# Designing a minibinder for an anti-sigma factor antagonist

The target is an anti-sigma factor antagonist from Thermodesulfobacteriota.

Target sequence: MRHRMKLEHEEKDGVVCVRIAGRLDADSASQAETTLKGLLKEGKTRLVFDLGQMDYISSAGLRVILMTVKELQNRKGKVVLSALTPYVREIFDVSNFSSIIPITDTVEAGFQKV

Starting binder sequence: GDDDDDDDDDDDRKFIRRMERRLNILQNFIAEYEEILESENEEEKEHARLFERWLRAFFQEQFRKLKNSPDPEHRELYRAFAALFRRLERIMQ

Predicted starting complex, target first:
């Protein structure tokens, strides 16, 4: 698989920036879910997703993102999606995710919203 | 930059290409849903049902955009979206 998923995260000023690169699909969704659930168990409540290196996201990947967003909302946390490529943005639009989750053009703008 | 552009044709071609991309995305989603619904994982099935509700809203938006157009290409797109929507309804029931 040429576009293996990579998920990295780091915390700055109380905000976790989660960078996802490559393809978030059925093959990689459980790895992403495990990491994101771990962050939530650690009590993280302010997340910025940097999706600028994401090539593709499937419905399995969208489900992982959605469940993370809903859990943050239940905890009165904040989450934003940032830097989406045009094709990935279209996928979020098809799924109606863009009407539910704040999206920013840049990661920096995302940090200001959370 | 677009000294020789025909704005109407260019905008319509961009709209058609965008709708074709959306059809491709939806076809992939529906194929994935068929696989999930054949699985034994009840939690995964429940999450798929929640996501399906959002897709229904998206289909309705596309139908609204296309339903009254006399353009043969828009009517073909409408039929393609309608076929995918009926497929979604069958597999989610």
């Amino acid at each position: 698989m040429r576009h293996r998923m990579k998920l990295e995260h780091e915390e700055k000023d109380g905000v976790v920036c989660v960078r996802i690169a490559g393809r978030l699909d059925a093959d990689s969704a459980s790895q992403a879910e495990t990491t994101l659930k771990g962050l939530l168990k650690e009590g993280k409540t302010r997340l910025v997703f940097d999706l600028g290196q994401m090539d593709y996201i499937s419905s399995a990947g969208l489900r992982v993102i959605l469940m993370t967003v809903k859990e943050l909302q239940n905890r009165k946390g904040k989450v934003v999606l940032s830097a989406l490529t045009p094709y990935v943005r279209e996928i979020f639009d098809v799924s109606n995710f863009s009407s539910i989750i704040p999206i920013t053009d840049t990661v920096e703008a995302g940090f200001q919203k959370v | 930059g677009d000294d020789d552009d025909d704005d109407d044709d260019d905008d319509d071609r961009k709209f058609i290409r965008r709708m074709e991309r959306r059809l491709n995305i939806l076809q992939n989603f529906i194929a994935e849903y068929e696989e999930i619904l054949e699985s034994e994982n009840e939690e995964e099935k429940e999450h798929a049902r929640l996501f399906e509700r959002w897709l229904r809203a998206f289909f309705q938006e596309q139908f609204r955009k296309l339903k009254n157009s006399p353009d043969p290409e828009h009517r073909e797109l409408y039929r393609a979206f309608a076929a995918l929507f009926r497929r979604l309804e069958r597999i989610m029931q």

All structures and outcomes described here are computed predictions, with no experimental measurement behind them.

## Along the binder's first and second helices

The first mutant, R22E+E44K, reverses a charge in each of helices 1 and 2, and its predicted effect is negative. Neither it nor the starting binder can be placed reliably on the target, so there are no contacts to explain the difference. The starting design remains the parent sequence, the one on which further substitutions are made.

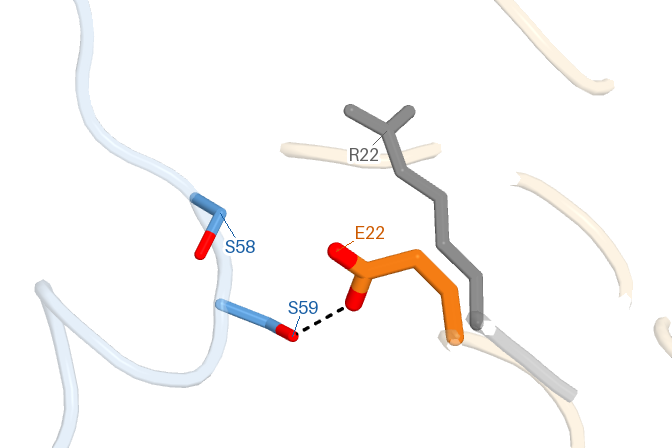
R22E near target S58 and S59, with the old binder laid onto the new pose, the old side chain gray, the new one orange and target residues blue. The close-ups each come from a single predicted structure, whose polar contacts are dashed; the text follows the consensus of the predictions, so the two can differ.

I25R, in helix 1, also has a negative predicted effect and is dropped. A branched hydrocarbon gives way to a long, charged side chain, but with the binder's placement still uncertain, no particular interaction can be blamed.

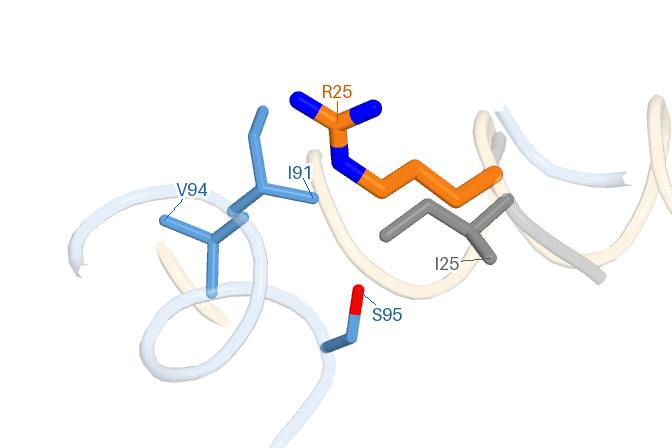
I25R with target I91, V94 and S95, the old binder superimposed on the new pose.

Further along helix 1, Y33I has a positive predicted effect and enters the parent sequence. The binder now settles into a definite position, although its I33 makes no consistent contact with the target. The benefit may be indirect, perhaps through the way the binder's helices fit together.

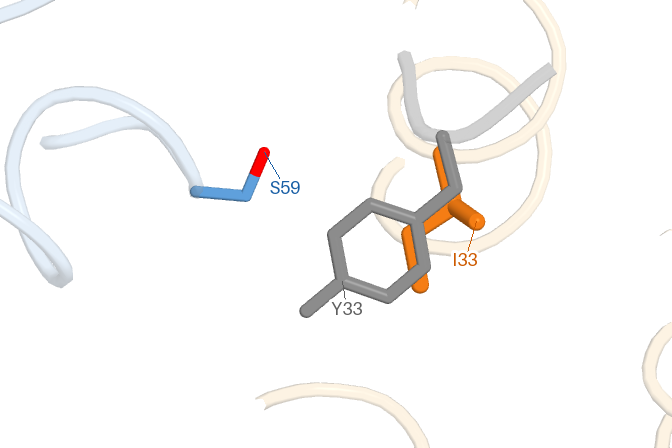
Y33I on the binder, shown with target S59.

When I25R is tried on this new parent, the predicted effect is strongly negative. Binder I25 lies against target Y87, E90, I91 and V94, and with arginine in its place the complex no longer has a reliable arrangement. Although target E90 offers an opposite charge, the patch is mostly nonpolar, and burying a guanidinium group there is probably too costly. The isoleucine stays.

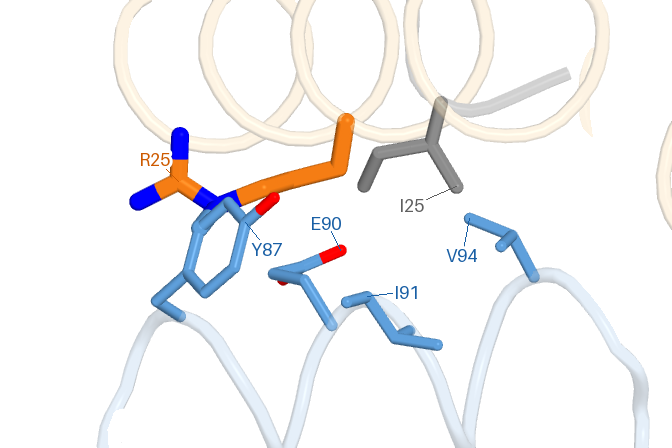
I25R beside target Y87, E90, I91 and V94.

L55V, in helix 2, has a large negative predicted effect as well and is discarded. The leucine only grazes target V94 and S95, yet valine leaves the binder without a dependable pose. Such light contact hardly explains the loss. Valine is shorter, β-branched and less comfortable in a helix, so it may disturb the binder's own structure.

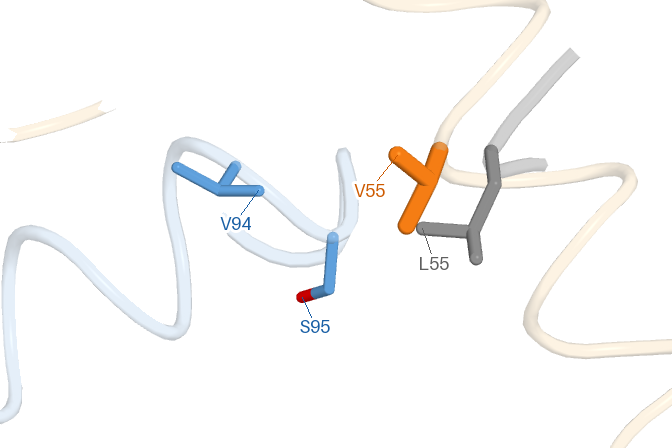
L55V with target V94 and S95.

## Around target S59, L62 and R63

The predicted effect of H47F+R53K, both in helix 2, is strongly positive, and the pair is carried forward. Binder H47 rests only against target R63, whereas F47 spreads across S59, L62, R63 and L66. A nonpolar ring should suit those leucines and the aliphatic stem of the arginine. Binder position 53 has no stable contact with either side chain, which makes H47F the likelier cause, though this mutant does not separate the two.

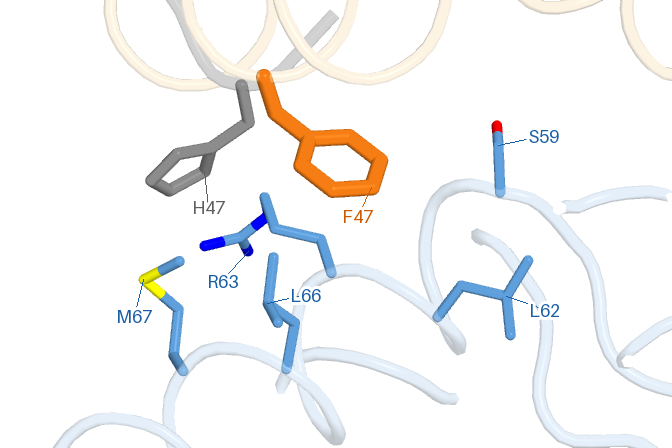
H47F among target S59, L62, R63, L66 and M67.

Changing helix 1 with F29M+E32L gives a strongly negative predicted effect, so neither substitution is kept. Methionine retains the phenylalanine's contacts with target I91, V94 and S95 but loses S59 and L62. Leucine at binder position 32 touches target S59 but cannot make the glutamate's hydrogen bonds to that serine and its backbone. Binder F47 also leaves target S59, and a new salt bridge from binder E44 to target R63 evidently does not compensate. Either substitution could be responsible.

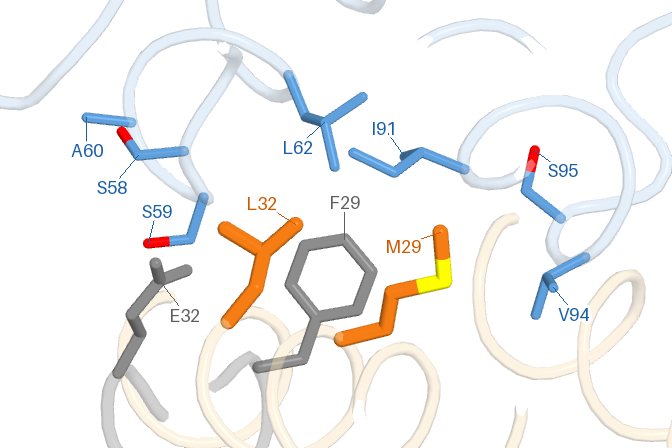
F29M+E32L with target S58, S59, A60, L62, I91, V94 and S95.

## The target surface from E90 to I100

For R22Y, in helix 1, the predicted effect is negative, and the parent sequence is unchanged. Tyrosine lies against target E90 and V94 as arginine does, but forfeits the salt bridges to E90 and D93. Nearby, binder R21 gains contact with target E90, and binder F59 meets target V94 as binder L26 leaves it. The missing positive charge beside an acidic patch is the simplest explanation.

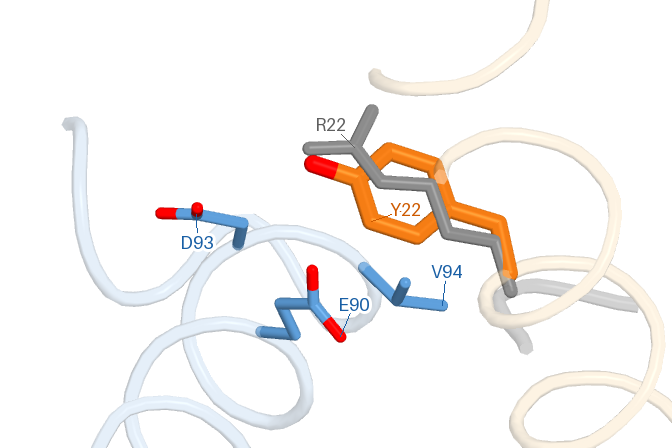
R22Y alongside target E90, D93 and V94.

W54L, in helix 2, has a positive predicted effect and joins the parent sequence. Tryptophan contacts target L66, F97 and I100. Leucine gives up L66, keeps the other two, and adds packing and a backbone hydrogen bond with target N96. Binder F47 and F51 now reach target F97 too, and binder L55 settles against target S95. The smaller side chain seems to let the whole helix sit more snugly.

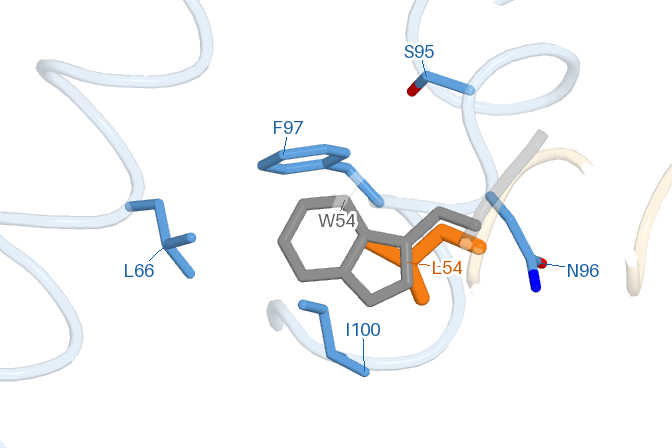
W54L with target L66, S95, N96, F97 and I100.

## Contacts along both binder helices

R18K+F47L makes a substitution in each helix, and the predicted effect is negative by a wide margin. Binder R18 forms a salt bridge with target E90, which lysine only just reaches. Leucine at binder position 47 holds target R63 and L66 and adds M67, but loses S59, L62 and F97. Binder F51 and L55 come away from target S95, and binder L54 loses its hydrogen bond to target N96. These shifts suggest that the ring helps seat helix 2, but R18K may share the blame. Both are dropped.

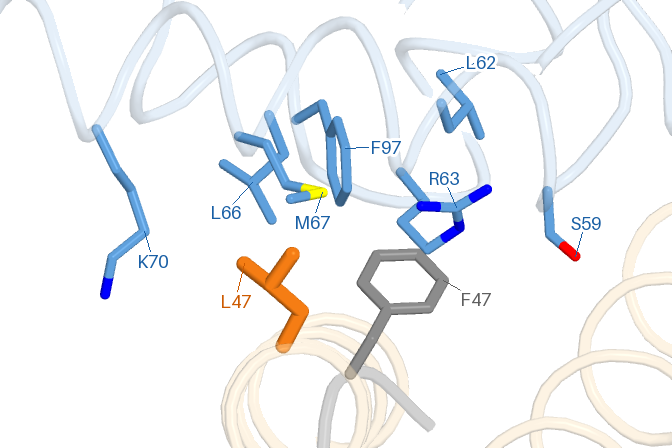
F47L amid target S59, L62, R63, L66, M67, K70 and F97.

With A57Q, in helix 2, the predicted effect is essentially neutral. Alanine brushes target N96, and the longer glutamine forms a hydrogen bond with it. A polar bond at the rim of an interface may do little more than replace one with water, which could explain the lack of benefit. The parent sequence keeps alanine.

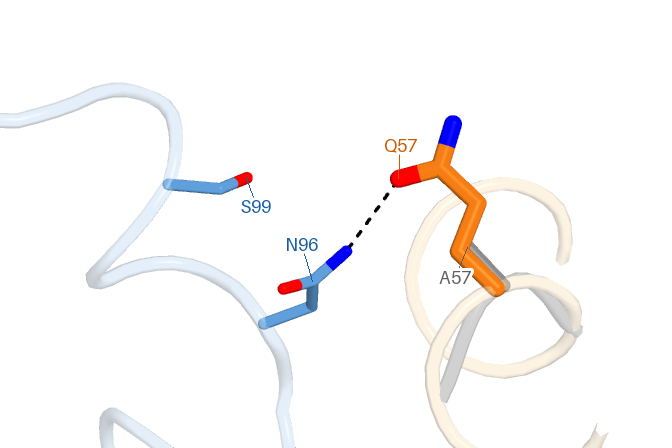
A57Q near target N96 and S99.

L54K produces a strongly negative predicted effect and is not retained. Lysine still touches target F97 but loses the leucine's contacts with N96 and I100, including the backbone hydrogen bond. The rest of the binder shifts too: its F29 and L55 leave target S95, while its N24 and E32 find hydrogen bonds to target Y87 and Y56, respectively. Since both tryptophan and leucine fare better, a charge is probably unwelcome beside this nonpolar patch.

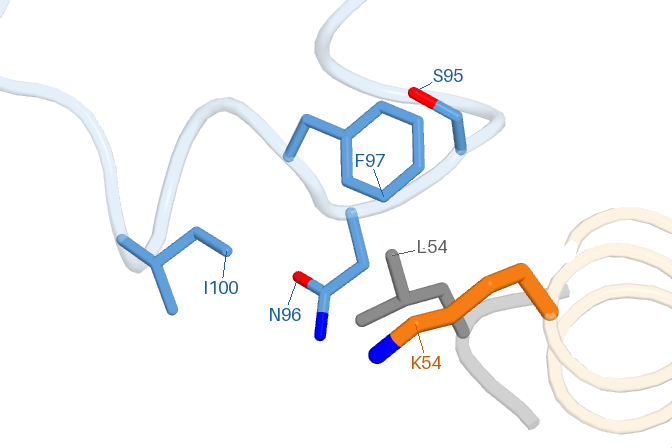
L54K with target S95, N96, F97 and I100.

## Between target S59 and S95

Together, the helix 1 substitutions R22Y+F29I have a large negative predicted effect, and the parent sequence stands. Tyrosine again removes a salt bridge to target E90. Isoleucine keeps target S95 and gains a backbone hydrogen bond to S59, but loses the phenylalanine's packing against L62, I91 and V94. Binder F47 also slips off target S59. R22Y alone is less damaging, which suggests that F29I adds to the harm, although that comparison involves an earlier parent.

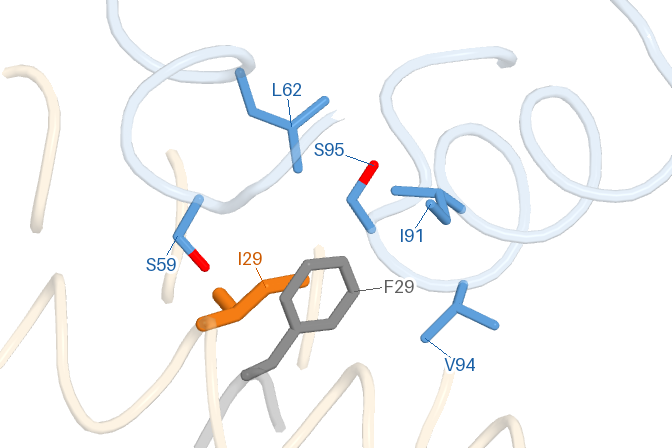
F29I among target S59, L62, I91, V94 and S95.

Shortening a helix 1 side chain with E32S has a roughly neutral predicted effect. Glutamate lies against target S59 and hydrogen-bonds to it and its backbone, while serine scarcely reaches it. Binder F47 loses that contact too. The interactions with target S59 therefore appear dispensable, at least with a small polar replacement. With nothing gained, the glutamate remains.

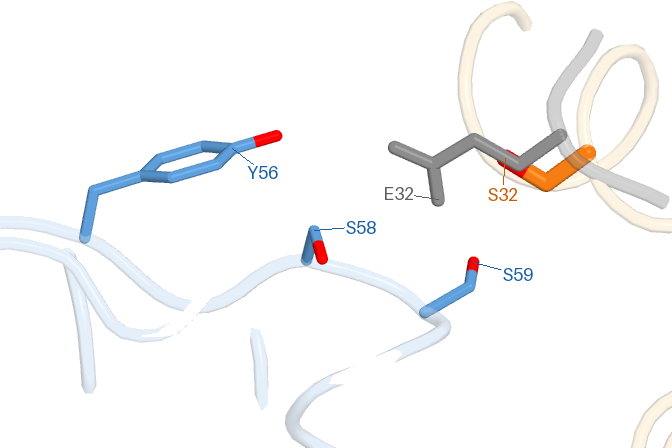
E32S next to target Y56, S58 and S59.

On helix 2, the predicted effect of F47D is strongly negative, so the phenylalanine stays. Aspartate forms salt bridges with target R63 and K70, but abandons the ring's contacts with S59, L62, L66 and F97. Binder E44 and L50 pick up target R63 and L66, respectively, while binder F51 and L55 lose target S95, as they do in the mutant containing F47L. Charge pairing seems a poor substitute for a ring that spans the hydrophobic surface.

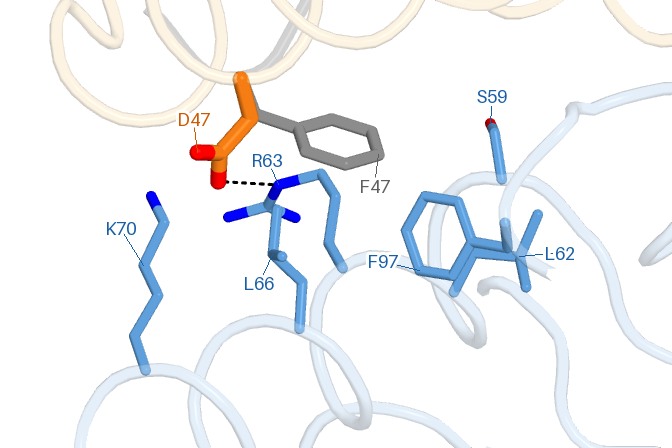
F47D with target S59, L62, R63, L66, K70 and F97.

F29H, in helix 1, carries a negative predicted effect and is set aside. Phenylalanine covers target L62, I91, V94 and S95, of which histidine keeps only the serine. A smaller, more polar ring apparently cannot engage the aliphatic side chains, so aromatic character alone seems insufficient here.

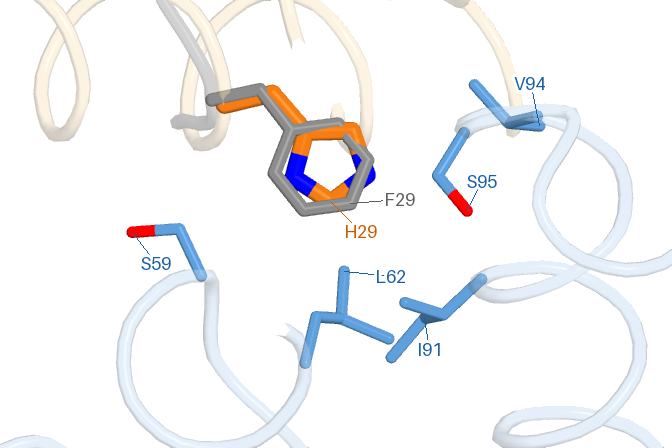
F29H beside target S59, L62, I91, V94 and S95.

## The whole interface

The best design carries Y33I+H47F+R53K+W54L. Relative to the start, the combined predicted effect is strongly positive, and the interface is modelled with confidence.

Final binder sequence: GDDDDDDDDDDDRKFIRRMERRLNILQNFIAEIEEILESENEEEKEFARLFEKLLRAFFQEQFRKLKNSPDPEHRELYRAFAALFRRLERIMQ

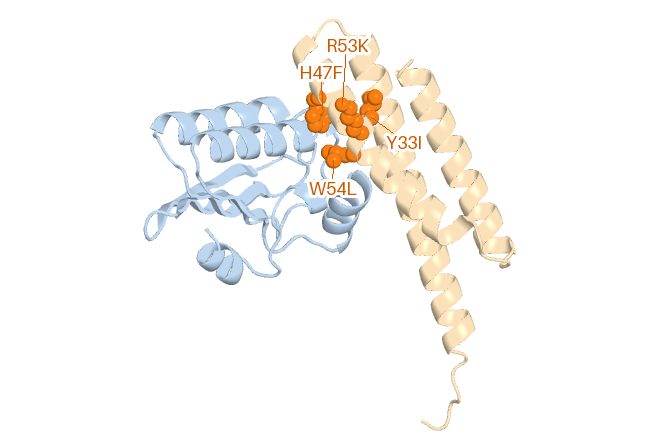
The final complex, with the target pale blue, the binder pale orange and side chains that differ from the start as orange spheres.

The predictions favor a binder that covers the target's nonpolar surface, formed by L62, L66, I91, V94, F97 and I100, with well-fitted hydrophobic side chains. On binder helix 1, that means isoleucine at 25 and phenylalanine at 29, with L26 alongside. On helix 2, it means phenylalanine at 47 and leucine at 54, where tryptophan appears too bulky. Binder F51, L55 and F58 complete this face, although positions 26, 51 and 58 are untested. Isoleucine is also preferred to tyrosine at binder position 33, despite having no consistent target contact.

At the edge, the predictions favor positive charge facing target E90, which pairs with binder R18, R21 and R22, though only R22 is tested on its own. Hydrogen bonds from binder positions 32 and 57 seem to matter little. The changes to avoid, on these predictions, are arginine at binder position 25, aspartate at 47, lysine at 54, tyrosine at 22 and valine at 55. Every mutant that replaces binder F29 or F47 also fares worse, even when it gains a hydrogen bond or salt bridge in exchange.